# Fitting a nanobody to a Pedobacter AraC-type domain

The starting design was a 125-residue nanobody with its CDR3 loop lying across the strands of its target, an AraC-type arabinose-binding/dimerisation domain-containing protein from Pedobacter. Every structure and binding outcome here was computed, not measured.

Target: MEEKHNNATQRRPEGARPLDAPMIPVDIPKYIAQLQEEDAYQKNGKNAITVFKSDHLTITIIALKEGQEFHPGQSDETAIMSLQVIKGYLVFESVGSVLEISEGSLVTLHHELAFKARATADSVYLLTLFR

Starting nanobody: QVQLVESGGGSVQAGGSLRLSCAASGTTLSNASLGWFRQAPGKEREGVAALRASDGSTYYADSVKGRFTVSLDNAKNTVYLQMNSLKPEDTALYYCAADLLGIAVGPRENDFDYWGQGTQVTVSA

Folding the sequences together gives this model.
Amino acid sequence: MEEKHNNATQRRPEGARPLDAPMIPVDIPKYIAQLQEEDAYQKNGKNAITVFKSDHLTITIIALKEGQEFHPGQSDETAIMSLQVIKGYLVFESVGSVLEISEGSLVTLHHELAFKARATADSVYLLTLFR
Amino acid sequence: QVQLVESGGGSVQAGGSLRLSCAASGTTLSNASLGWFRQAPGKEREGVAALRASDGSTYYADSVKGRFTVSLDNAKNTVYLQMNSLKPEDTALYYCAADLLGIAVGPRENDFDYWGQGTQVTVSA
């Protein structure tokens, strides 16, 4: 199995880290602290980092300040997503429904459907995308 | 189906300018994160610039900072890379890429799922 890595960038000058390998421990509290220290979060209220990515599975940690939201446009790609609330609270809207998702809980959705996710408190989410 | 199509590449003398365009169809870019990448012959593909449309934040590689500008025209659903003061080392195949979730921060290749075919930029001495 070939390992994949993200390289260092201006926003994340630390060295490369594995994205796809036989086994990857993910220290979520460490990534939360990192996300909340960076300018994307401090100045713009939104930050995220992909911690696993293979051909079929992507796992991303997302940090939003209260009042921030993300609502991607509709995709023509068939996929399934899970959005779990690690900290805070989520108001999730799709398919004519509005759901309130508390800390520790998650929502799943077929990704080709449009959705809107809004943080009503400072929040951290775990996004998993399977395609 | 989502498609990204680059254009605007070509040959230019050192010191010149080019503007690359990347038009999207099958989706809107107004909520996306957008990246420009390049690959020179015999080298790995590298991130050049990124723009997160939701808050307008931008990122530039040190090698292009101050010379290149990324921007988005929502009405045309097109992202641009304005390249000024071009150097021979900017010669590469340039790719546009999109993260339709709009959460990518910088131009890290694996944060982007949709890619164009690339447009060639050649800068002669």

Numbering runs sequentially along each chain. In CDR3, L101 and I103 covered hydrophobic target residues, while D113 formed salt bridges with target K53 and R131. CDR1 met the target loop around H71, and CDR2 reached target K46.

## CDR3 across the strands

The first mutant combined I103L and N110D. I103 had rested against target A48, T60 and I62, while N110 touched target L19 and hydrogen-bonded through its backbone to K53. The predicted takeaway was improved binding, and this became the baseline. L103 traded target T60 for F70, and D110 added a salt bridge to target R17. Either the hydrophobic fit or the charge pair could have helped.

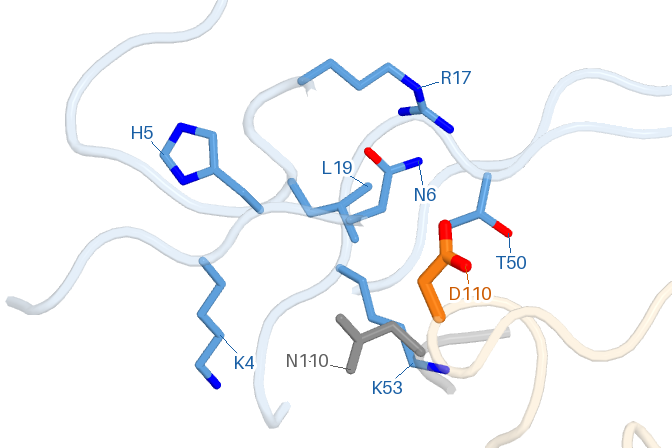
N110D near target R17, L19 and K53, with the old side chain gray, the new one orange and target residues blue. Throughout, dashed lines are the polar contacts of just the one model drawn; the text counts only contacts that most of the models share.

Next, L103I restored isoleucine beside target A48, I62 and F70, while D113Q neutralized the partner of target K53 and R131. Per the model, the pair probably lowered affinity. I103 kept those hydrophobic neighbors, but Q113 only grazed target K53, making the lost salt bridges the likelier cause.

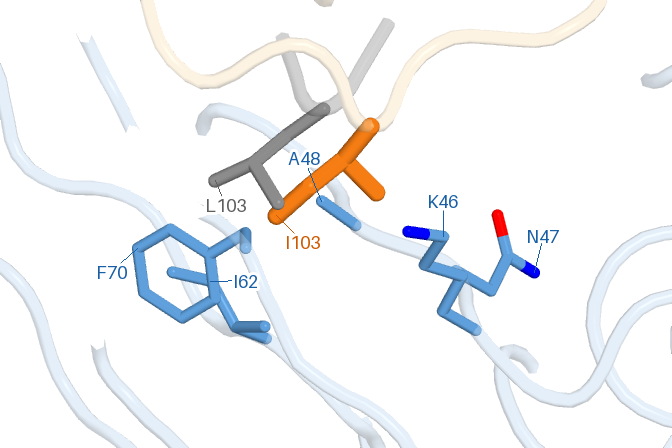
L103I among target K46, N47, A48, I62 and F70.

## CDR1 and its surroundings

G26S changed a glycine whose backbone bonded to that of target D76, and D111V replaced a hydrogen-bond partner of target T50. Together they were predicted to be roughly neutral, so the baseline stayed. V111 lost its bond, while S26 kept its own and leaned against target D76. New bonds from binder T28 to target Q74 may have helped offset the loss.

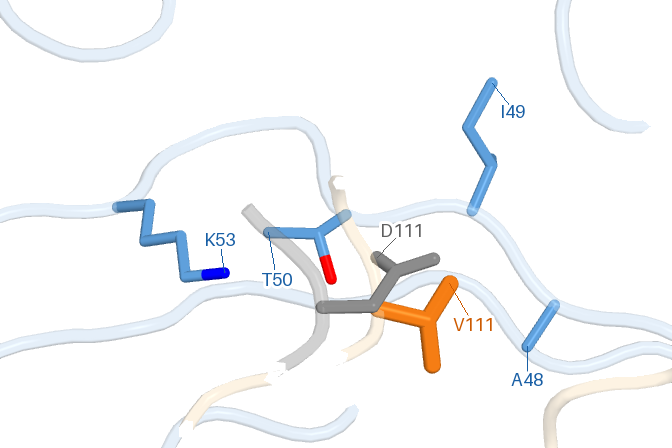
D111V beside target A48, I49, T50 and K53.

T27Q altered a residue skimming target Q74 and S75, and T58D a CDR2 residue with no steady contact in the baseline. The computed result was weaker binding. Neither new side chain found a firm partner, and binder N31 lost its bond to the backbone of target H71. The contacts offered little further explanation.

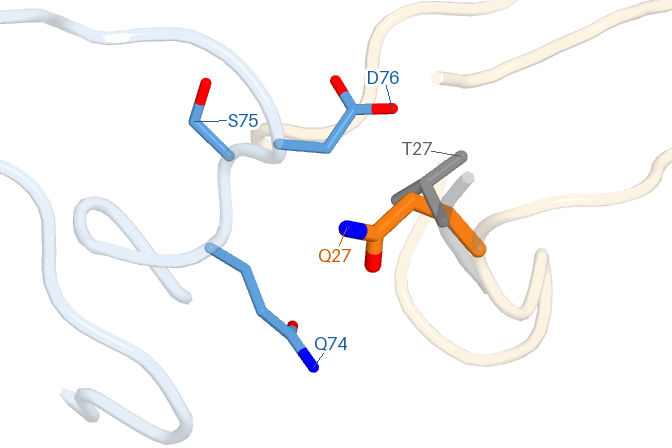
T27Q alongside target Q74, S75 and D76.

G26T revisited the backbone contact with target D76, joined by D55Y at a CDR2 position that brushed target N44. According to the model, affinity probably fell sharply. The nanobody could not be placed reliably, so there were no contacts to explain why.

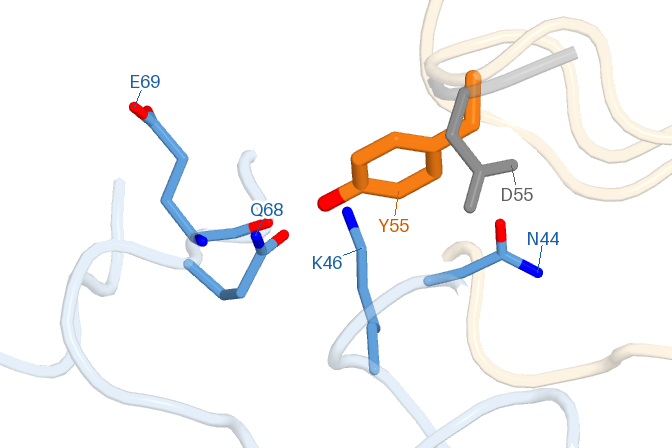
D55Y laid onto the baseline pose, near target N44, K46, Q68 and E69.

## The middle of CDR3 and the flanking loops

G106N added a side chain where there had been no lasting contact, and D110R reversed the charge paired with target R17. The combination was predicted to be highly beneficial and became the baseline. In a shifted pose, N106 hydrogen-bonded to target E38, and R110 lay along target L19, I49 and T50, bonding to the T50 backbone. Binder L101 also gained target I62 and F70. Arginine's reach and the new polar contact may together have seated the loop better.

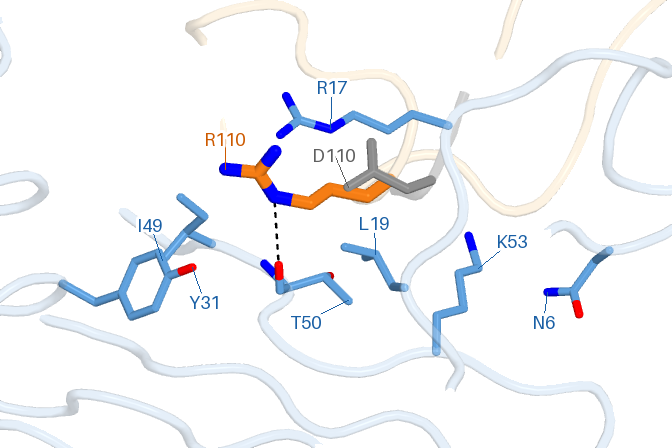
D110R among target R17, L19, I49, T50 and K53.

R108F and R110L made two arginines hydrophobic. R108 had formed a salt bridge with target E38, touched I49 and bonded to the A48 backbone, while R110 held the target's T50 backbone. The predicted takeaway was a steep decline in binding. The pose moved, leaving F108 against target T9 and L110 at target N6. Neither side chain can donate hydrogen bonds, which probably loosened the hold on the strand.

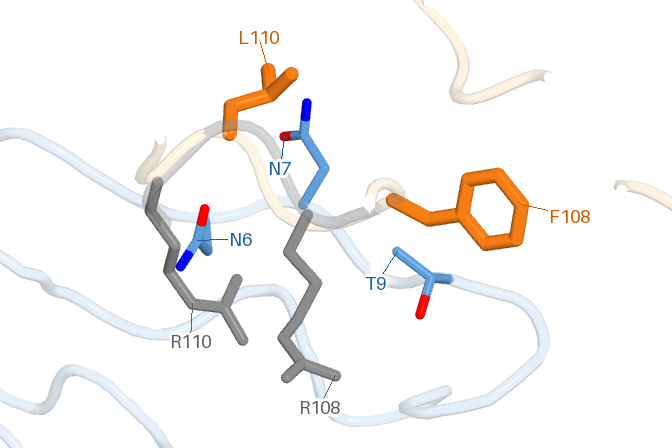
R108F and R110L near target N6, N7 and T9, with the old binder laid onto the new pose.

N31H and S54Q changed residues hydrogen-bonded to the target's H71 backbone and K46, respectively. Per the model, they probably reduced affinity. H31 still touched target H71 and Q54 faintly reached K46, but both bonds disappeared, suggesting that the shorter side chains had better geometry.

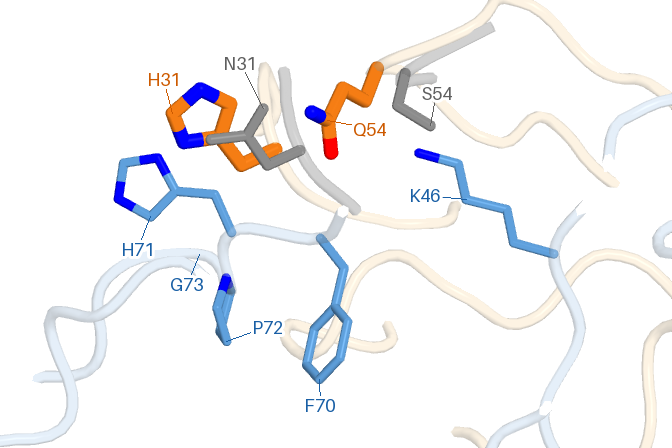
N31H and S54Q with target K46, F70, H71, P72 and G73.

L100Y enlarged a residue that touched target G73 and S75 and shared a backbone bond with G73, while R108N removed the charge facing target E38. These substitutions were predicted to be strongly detrimental. The binder shifted, with Y100 meeting target P72 and H111, and N108 meeting target N6. Those contacts apparently could not replace the ones lost at target G73 and E38.

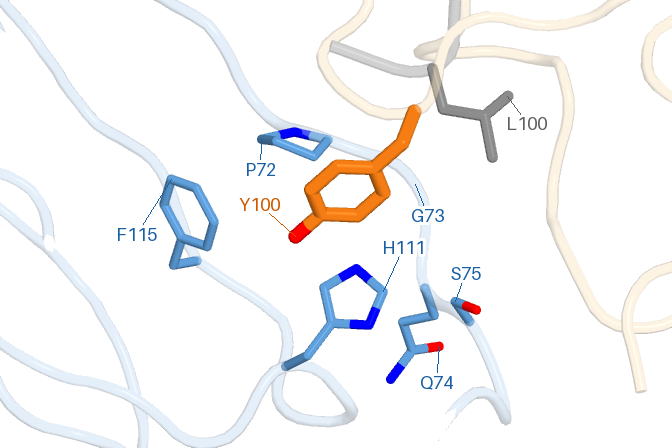
L100Y near target P72, G73, S75 and H111.

## Between target E38 and K53

N106I replaced a hydrogen-bond partner of target E38, and F112Y added a hydroxyl to a residue whose backbone bonded to target K53. Computed binding improved, and both substitutions entered the baseline. I106 rested against target E38, Y112 kept the backbone bond, and binder R110 moved from target L19 and I49 toward V51 and K53. A hydrogen bond from position 106 thus seemed dispensable, though neither substitution could be credited alone.

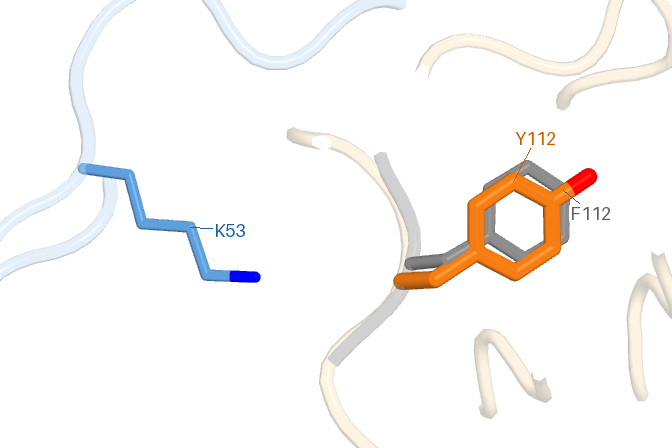
F112Y beside target K53.

V105T put a hydroxyl on the residue touching target A40, and R110N shortened the one spanning target T50, V51 and K53. The model indicated that affinity probably dropped. T105 stayed on target A40, but N110 lost the bond to target V51, and binder L101 slipped off target I62 and F70. Reduced reach at 110 or added polarity at 105 could have been responsible.

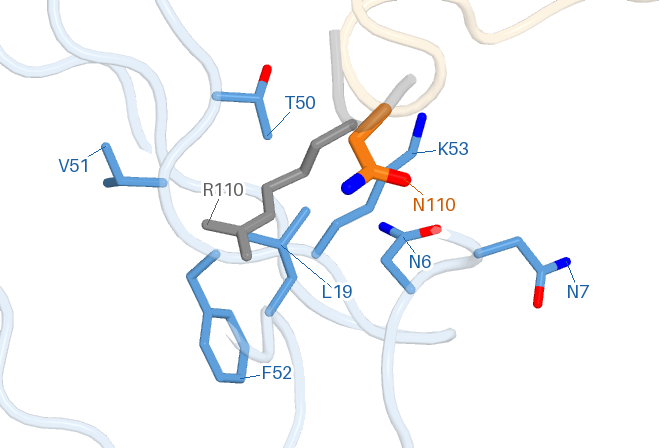
R110N near target L19, T50, V51 and K53.

G26D introduced an acid where glycine had grazed target Q74, while R108T replaced the arginine at target E38 and I49. The pair was predicted to be very harmful to binding. In the altered pose, T108 had no stable partner and D26 sat near target D76. Both charge repulsion and the missing salt bridge were plausible causes.

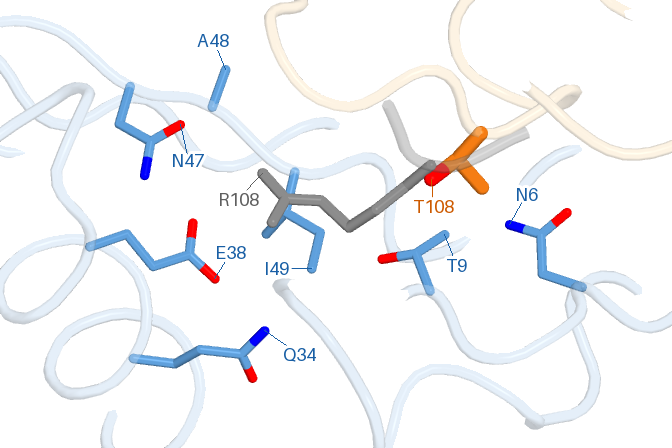
R108T with target Q34, E38, N47, A48 and I49.

## The hydrophobic patch and its edges

L101H changed a leucine nestled against target I62, F70 and L127, and D111F changed an aspartate hydrogen-bonded to both the side chain and backbone of target T50. The predicted takeaway was far weaker binding. No dependable pose emerged, so one can only infer that a polar ring on a greasy patch, or a bulky one at a polar site, fitted poorly.

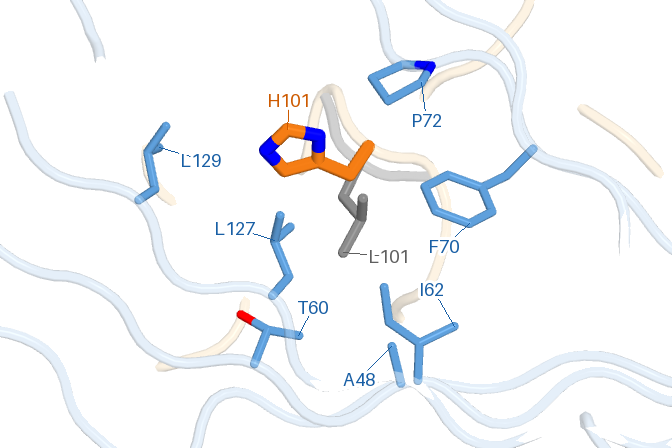
L101H laid onto the baseline pose, among target I62, F70 and L127.

L103V shortened the side chain covering target K46, A48, I62 and F70, while A104V enlarged one lightly touching target N47 and A48. Per the model, this probably cut affinity severely. The pose changed, V104 pressed against target A48, and V103 no longer reached target I62. Valine may have been too short at 103, too bulky at 104, or both.

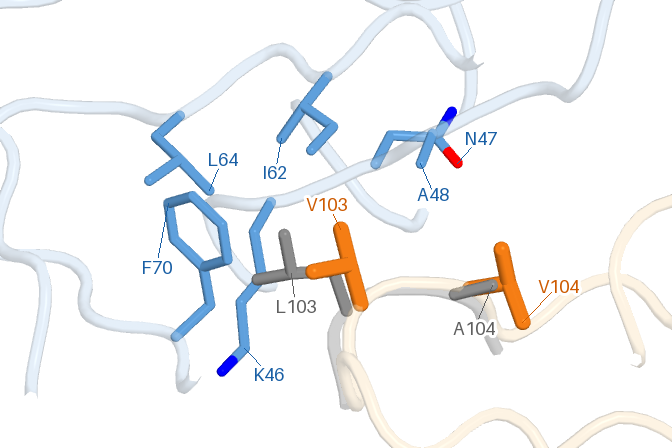
L103V and A104V beside target K46, N47, A48, I62 and F70.

L100V and Y112L altered residues whose backbones bonded to target G73 and K53, respectively. They were predicted to be markedly detrimental. L112 kept its bond, but V100 lost its own and merely brushed target P72. As the pose shifted, binder R52 also let go of target A40 and K46. Branching close to the backbone at 100 may have disturbed the loop, although losing the ring at 112 could also have mattered.

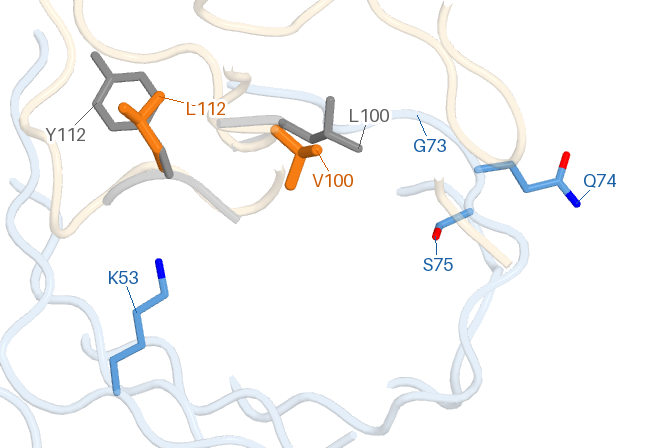
L100V and Y112L with target K53, G73, Q74 and S75.

## The whole interface

The best design was the baseline established by N106I and F112Y. Relative to the start it carried I103L, G106I, N110R and F112Y, and it was predicted to bind far better, with a confidently modelled interface.

Final nanobody: QVQLVESGGGSVQAGGSLRLSCAASGTTLSNASLGWFRQAPGKEREGVAALRASDGSTYYADSVKGRFTVSLDNAKNTVYLQMNSLKPEDTALYYCAADLLGLAVIPRERDYDYWGQGTQVTVSA

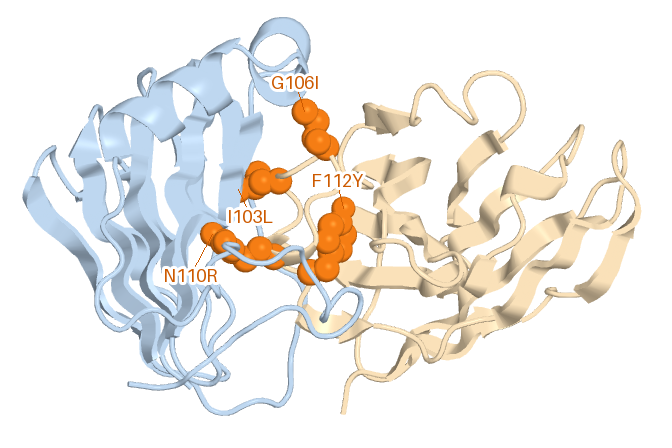
The final complex, with the target pale blue, the binder pale orange and side chains that differ from the start as orange spheres.

The predictions favored an interface carried by CDR3, with leucines at 101 and 103 covering the target's I62 and F70 patch. Around them, they favored arginine at 108 for target E38, arginine at 110 along the target strand from T50 to K53, and aspartate at 113 for target K53 and R131. Isoleucine at 106 with tyrosine at 112 suited this arrangement, as did leucine at 100 against target G73 and short hydrogen-bonding side chains at 31 and 54.

Because substitutions came in pairs, these individual preferences remain inferences. Still, every mutant that replaced binder R108 or L100 fared far worse in the model. The predictions favored leaving those two alone, and avoiding polar or shortened side chains on the hydrophobic patch and an acid beside target D76.